# Editing a nanobody against a metallo-beta-lactamase domain protein

The target is a metallo-beta-lactamase domain-containing protein from Alphaproteobacteria: MHTTNYFDTLILPSPDCPVEVAGAPKKPGTVAAMQYERLLADPYRFTSDDLQFEIFADRKEMEAEDRGPARMEYFSKGQPCLRSSPLVKTLGWALHHDGEGRVALVDPVSPAFAELMARDDITKRPGLRSKRA

The starting nanobody, numbered sequentially along its chain: QVQLQESGGGLVQPGGSLTLSCAASGYTFSEWAMGWFRQAPGKENEGVAAISDDGGSTTYADSVKGRFTISRDNAKDTVYLRMNSLKPEDTAIYYCASGWRVTLERKYYVYWGQGTQVTVSS

Predicted complex (target, then binder):
């Protein structure tokens, strides 16, 4: 079984992210918009796996009794981690995964970001590039 | 543990050349933008050159454009600064750093080397 979770890790904006100021997704109903809305409403409630599977299941309008088997199938294959999310690739956000793998949006201009950057016990990794040169 | 280690500094005559190297270990070097920064006596730390994670984009301080070239070899986890036409005002401690943007602004850089001295004097 595969996982998209990180632990004690700060995902930084991607090297080719076009903006310096973090912003909300413009199109509602996209995967990125759903990620944004859920992370904004409930910091550190969801792991990456939880967030990504529940968005997938909600977009398919999946019934609760079907979600257990569907989650097993979903993670039977490798899934993109949040380093590939438009939140870090184009929208300028950082994503902190805590010691239990739970995720929060972090604005790079915020005091919270500065505090996380100063911690030596947090691994830093850039988001994935949007395009190849 | 992430380590960045500069080498190649030294004493050189005005008009001379040096190439600095920075060897990286303890992380995935190819994911990171790299920069060279310098600090001269009595001056603020300043960005000199930066290069993208894949090597496709570079930027330079105006004071070194046309004289300095940044490059990287992701197979060797190493970034370089080739410095030509050196001037006394290039005298400084040079630091390499890893960051998440291709920029000369220090705030985008996370991991730093210990520095190597470059002295340009007759």
């Amino acid at each position: 079984m595969h996982t998209t979770n990180y632990f004690d890790t700060l995902i930084l904006p991607s090297p080719d992210c076009p903006v310096e100021v973090a912003g909300a997704p413009k199109k509602p109903g996209t995967v990125a918009a759903m990620q944004y809305e859920r992370l904004l409403a409930d910091p550190y409630r969801f792991t990456s796996d939880d967030l990504q599977f529940e968005i997938f299941a909600d977009r398919k309008e999946m019934e609760a009794e079907d979600r257990g088997p569907a989650r097993m199938e979903y993670f039977s294959k490798g899934q993109p981690c949040l380093r590939s999310s438009p939140l870090v690739k184009t929208l300028g956000w950082a994503l902190h995964h805590d010691g239990e793998g739970r995720v929060a949006l972090v604005d790079p201009v915020s005091p919270a970001f500065a505090e996380l950057m100063a911690r030596d016990d947090i691994t830093k990794r850039p988001g994935l590039r949007s395009k190849r040169a | 543990q992430v380590q960045l280690q500069e080498s190649g500094g030294g004493l050189v005559q005005p008009g001379g050349s040096l190439t600095l190297s920075c060897a990286a270990s303890g992380y995935t070097f190819s994911e990171w933008a790299m920069g060279w920064f310098r600090q001269a006596p009595g001056k603020e730390n300043e960005g000199v050159a930066a290069i993208s994670d894949d090597g496709g984009s570079t930027t330079y301080a105006d004071s070194v454009k046309g004289r300095f070239t940044i490059s990287r070899d992701n197979a060797k986890d190493t970034v370089y600064l080739r410095m030509n036409s050196l001037k006394p005002e290039d005298t400084a401690i040079y630091y390499c750093a890893s960051g998440w943007r291709v920029t000369l602004e220090r705030k985008y850089y996370v991991y730093w080397g210990q520095g190597t001295q470059v002295t340009v004097s007759s």

All structures and binding outcomes here are computed predictions, not measurements.

## The CDR3 loop

Problem: The binder's Y111 only grazes target K124. True or false: Y to W at position 111 is predicted to outperform the starting design.

Solution: False, it is predicted to underperform. W111 does pack against K124, so the contacts leave the loss unexplained.

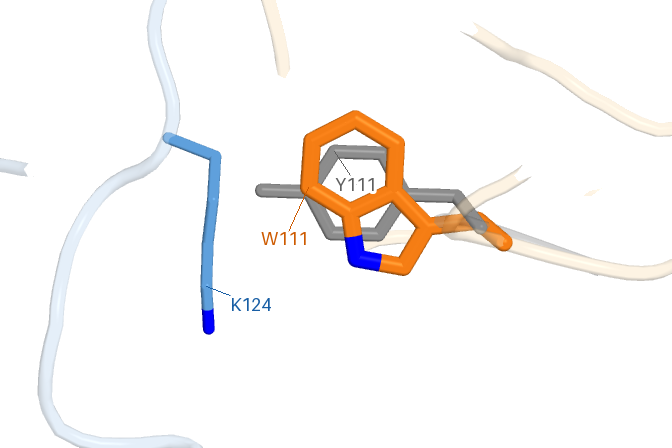
Y to W at position 111 beside K124, with the old side chain gray, the new one orange and target residues blue. Here and below, any dashes link polar atoms that lie close in one sampled model; a bond that most other predictions lack is treated as absent in the text.

Problem: The binder's V110 rests against target M117 and K124. Is V to A at position 110 a predicted gain or loss for binding?

Solution: Seemingly a gain, and this mutant becomes the running best. A110 keeps the K124 contact, while binder Y111 now packs against K124 and hydrogen-bonds to its backbone. The smaller side chain probably lets the loop settle closer.

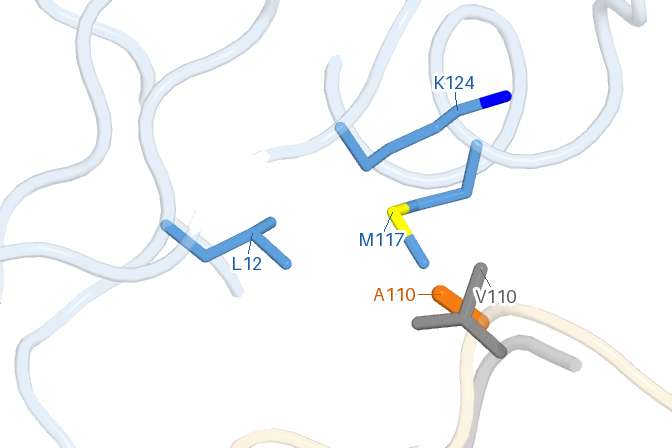
V to A at position 110, with target L12, M117 and K124.

Problem: The binder's W100 covers target L12, P13, F113 and M117. Does W to L at position 100 help, hurt or leave predicted binding unchanged?

Solution: It helps, and is carried forward. L100 touches only L12 and F113, but binder D53, D54 and R101 gain contacts with target P15, R129 and E20, respectively. Contacts with target R125 and C17 disappear. Tryptophan may be too bulky for this hydrophobic patch.

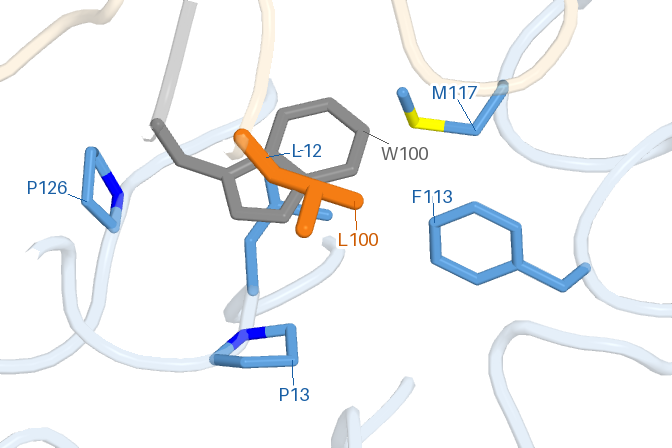
W to L at position 100, with target L12, P13, F113 and M117.

Problem: The binder's E105 has no steady contact with the target. Does E to S at position 105 cost any predicted binding?

Solution: Yes, modelled binding weakens, so E105 stays. Serine makes no lasting contact either, and binder R101 stops packing against target E20. The effect may be indirect, through the loop's shape.

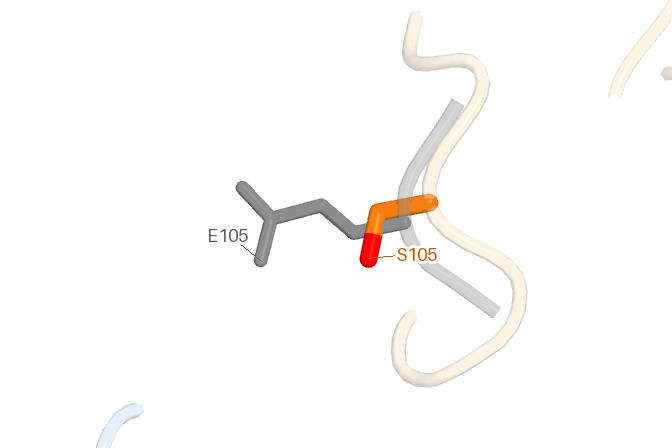
E to S at position 105, with no target residue close enough to draw.

## CDR2 and CDR3

Problem: The binder's D54 forms a salt bridge with target R129, and its L100 touches target L12 and F113. Do D to Q at position 54 and L to A at position 100 together make a better predicted binder?

Solution: Yes, and both edits join the running best. Q54 trades the salt bridge for packing on target A133, and A100 keeps only L12. Binder R101 and K107 gain hydrogen bonds to the backbones of target E20 and V109. Less bulk may again help CDR3 settle, though neither edit can be credited alone.

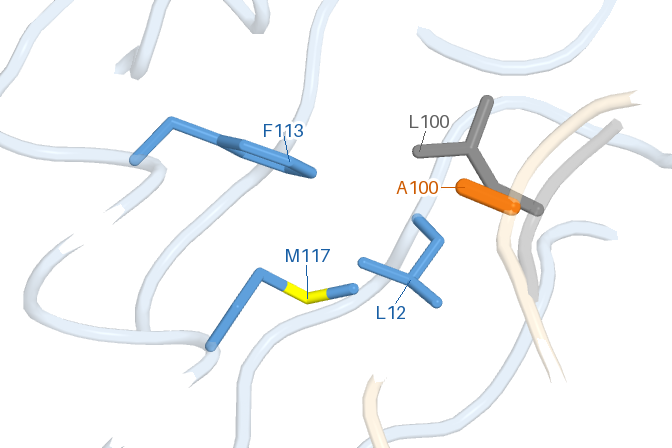
L to A at position 100, with target L12, F113 and M117.

Problem: The binder's Y111 packs against target K124 and hydrogen-bonds to its backbone. True or false: Y to S at position 111 is predicted to outperform the running best.

Solution: False, it is predicted to fall far behind. S111 holds no steady contact, and binder R101 and A110 lose packing on target E20 and M117. Serine is probably too short to replace the ring.

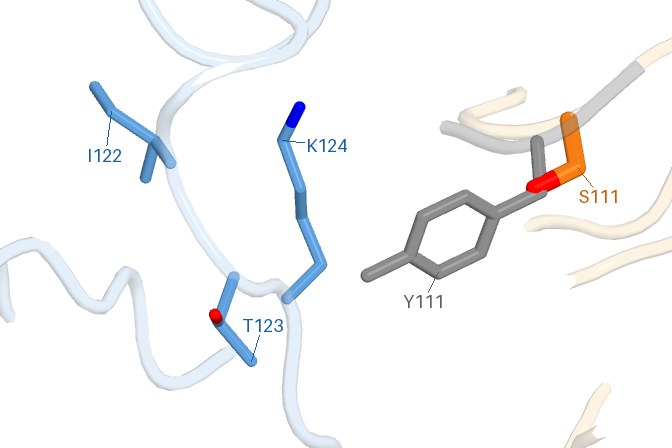
Y to S at position 111, with target I122, T123 and K124.

Problem: The binder's D53 touches target P15 and forms a salt bridge with R129. Would you expect D to L at position 53 to be a gain or a loss for binding?

Solution: Seemingly a large loss. L53 packs on both residues but cannot pair with the arginine's charge, a likely cause. Binder R101 also loses its packing on target E20, and K107 its hydrogen bond.

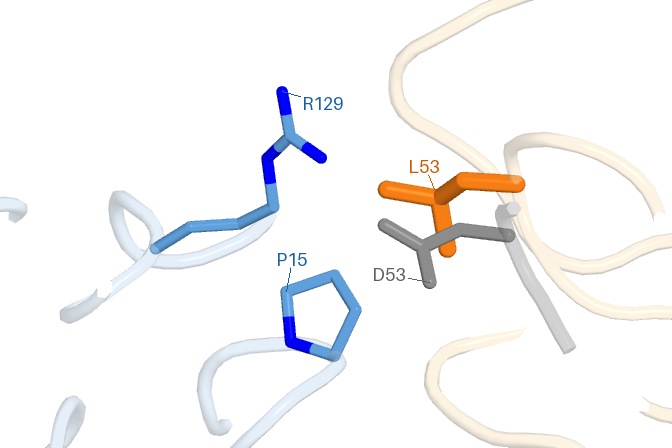
D to L at position 53, with target P15 and R129.

Problem: In the running best, A110 sits against target M117 and K124. How does A to R at position 110 rate for predicted binding: helpful, harmful or neutral?

Solution: Very harmful, and the mutant cannot be placed reliably on the target. A long, positive side chain probably suits neither this close fit nor the neighbouring lysine.

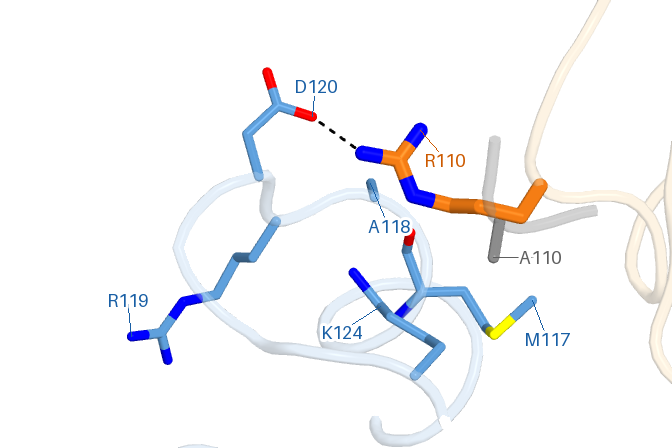
A to R at position 110, with target M117, D120 and K124.

## CDR1 and CDR3

Problem: The binder's W32 lies against target L12, K124 and P126. Does W to F at position 32 cost any predicted binding?

Solution: Yes, some modelled binding is lost, so W32 stays. F32 touches the same three residues, so the contacts give no clear reason. Its smaller ring may cover them less fully.

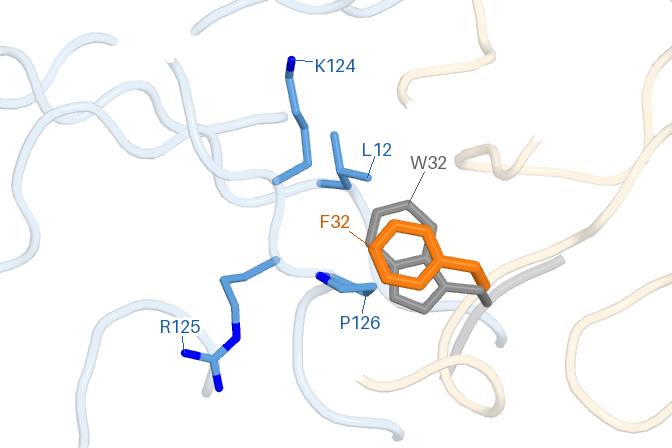
W to F at position 32, with target L12, K124 and P126.

Problem: The binder's E31 forms a salt bridge with target R83 and touches P126, while its Y108 packs on target P108 and F113. Do E to K at position 31 and Y to L at position 108 make a better predicted binder?

Solution: No, a much worse one, with no dependable binding arrangement. Lysine could repel R83, and leucine lacks an aromatic face for P108 and F113. Either edit or both may be responsible.

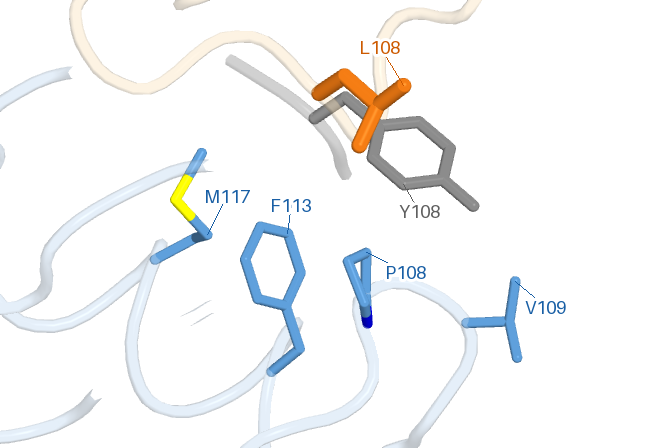
Y to L at position 108, with target P108, F113 and M117.

Problem: The binder's Y111 holds target K124 through packing and a backbone hydrogen bond. True or false: Y to K at position 111 is predicted to beat the running best.

Solution: False, it is predicted to do far worse. K111 only brushes K124, perhaps because like charges repel. With tryptophan and serine also falling short, tyrosine's particular shape and hydrogen bonding seem to matter.

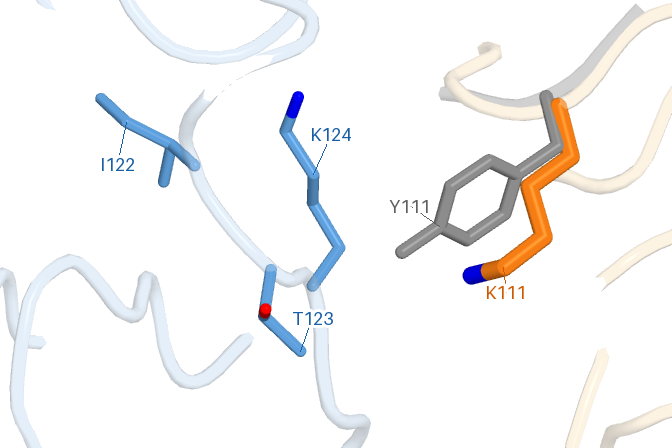
Y to K at position 111, with target I122, T123 and K124.

Problem: The binder's A110 nestles against target M117 and K124. Is A to S at position 110 a predicted gain or loss?

Solution: Seemingly a large loss, leaving no trustworthy model of the complex. Serine adds only a hydroxyl, which may be costly to bury beside methionine. Together with valine and arginine, this suggests a site for something both small and nonpolar.

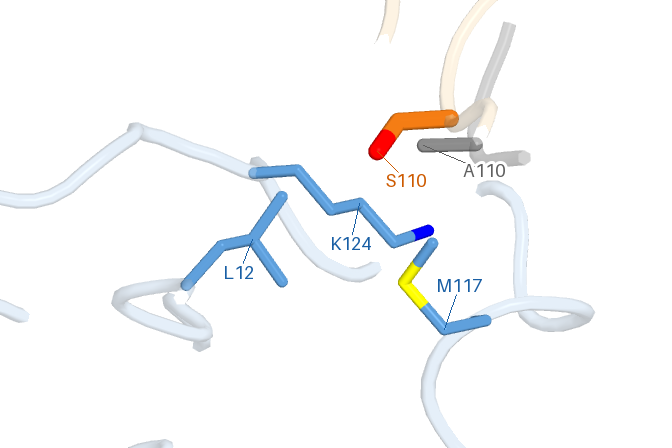
A to S at position 110, with target L12, M117 and K124.

Problem: The binder's Y108 rests on target P108 and F113. Does Y to D at position 108 help, hurt or leave predicted binding unchanged?

Solution: It hurts greatly. D108 merely skims target M117, and binder R101 and K107 lose their hydrogen bonds to the target backbone. A short, charged group is probably a poor match for this hydrophobic surface.

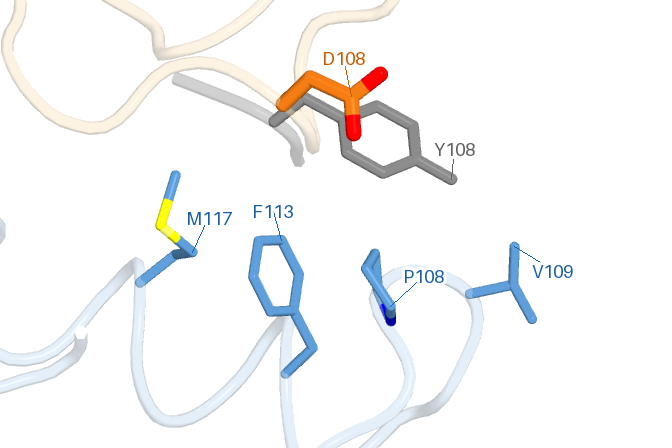
Y to D at position 108, with target P108, F113 and M117.

## Contacts with the target's loops

Problem: The binder's D53 meets target P15 and R129, while its R101 packs on target E20 and hydrogen-bonds to that residue's backbone. Do D to Y at position 53 and R to H at position 101 cost any predicted binding?

Solution: Yes, a great deal. Y53 packs on target P15, D16 and R129 without a salt bridge, and H101 makes no lasting contact. Both losses could contribute, but their shares cannot be separated.

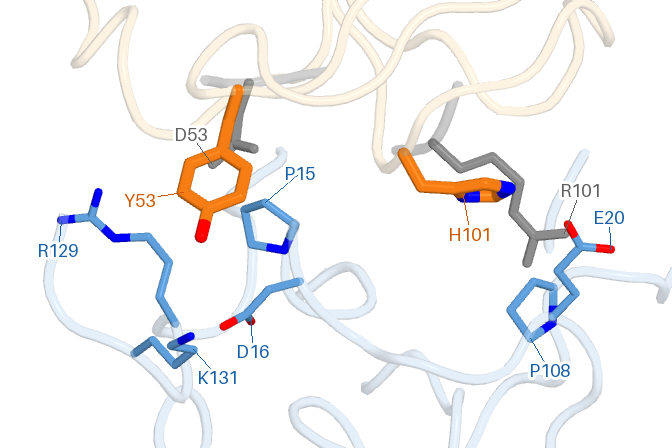
D to Y at position 53 and R to H at position 101, with target P15, D16, E20 and R129.

Problem: The binder's D53 pairs with target R129 beside P15. Does D to W at position 53 make a better predicted binder?

Solution: No, a far worse one, even though W53 packs on target P15, D16 and R129 and hydrogen-bonds to the P15 backbone. Every replacement tried here removes the negative charge, and extra contact apparently cannot make up for it.

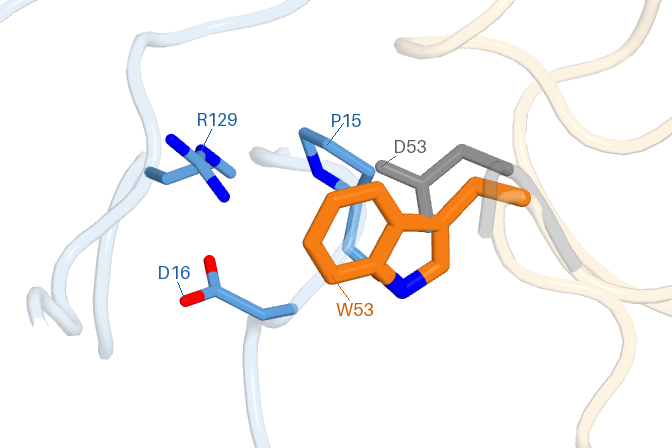
D to W at position 53, with target P15, D16 and R129.

Problem: The binder's K107 hydrogen-bonds to the backbone of target V109, and its Y108 lies on target P108 and F113. True or false: K to L at position 107 with Y to D at position 108 is predicted to outperform the running best.

Solution: False, it is predicted to underperform badly. L107 grazes target F113 and M117, and D108 grazes M117. Binder W32 gains target R125, but D53 loses P15 and R101 loses E20. The edit at 108 is very damaging alone, so leucine's own effect is unclear.

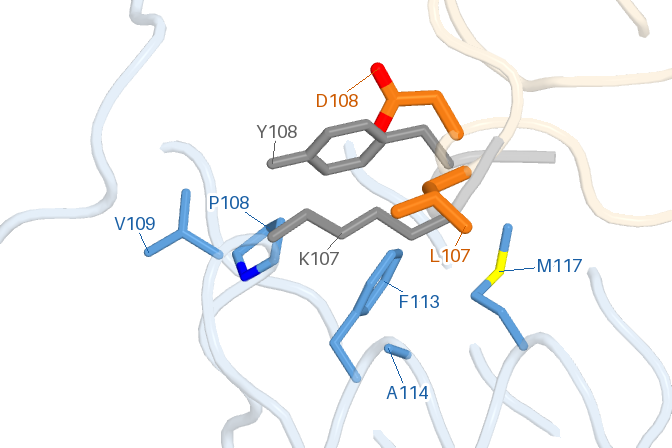
K to L at position 107 and Y to D at position 108, with target P108, V109, F113 and M117.

## What the target wants

The best design carries D to Q at position 54, W to A at position 100 and V to A at position 110. It is predicted to bind far better than the start, with a confidently modelled interface: QVQLQESGGGLVQPGGSLTLSCAASGYTFSEWAMGWFRQAPGKENEGVAAISDQGGSTTYADSVKGRFTISRDNAKDTVYLRMNSLKPEDTAIYYCASGARVTLERKYYAYWGQGTQVTVSS

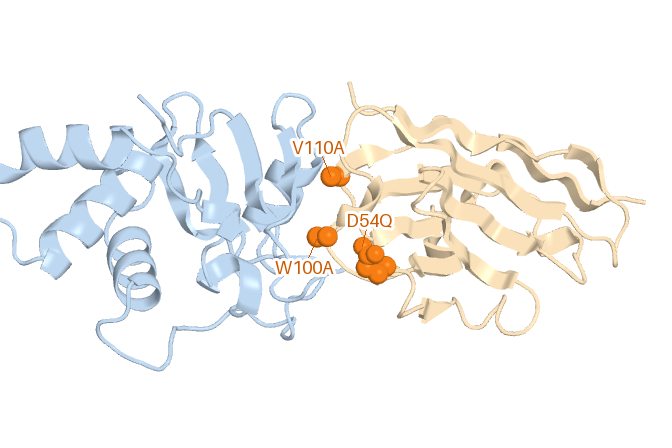
The final complex, with the target pale blue, the binder pale orange and side chains that differ from the start as orange spheres.

The predictions favor aromatic binder residues at three sites: W32 against target L12, K124 and P126, Y108 against target P108 and F113, and Y111 against target K124. They favor alanine at 110 and less bulk than tryptophan at 100, where alanine is tested only alongside Q54.

They also favor an acid at binder position 53 facing target R129, and keeping E105 despite its lack of steady contact. Binder E31 pairs with target R83, while R101 and K107 bond to the target backbone, though none of these three is edited alone.

The modelled results argue against bulk or polarity at 110, large uncharged residues at 53, aspartate at 108 and replacing the tyrosine at 111.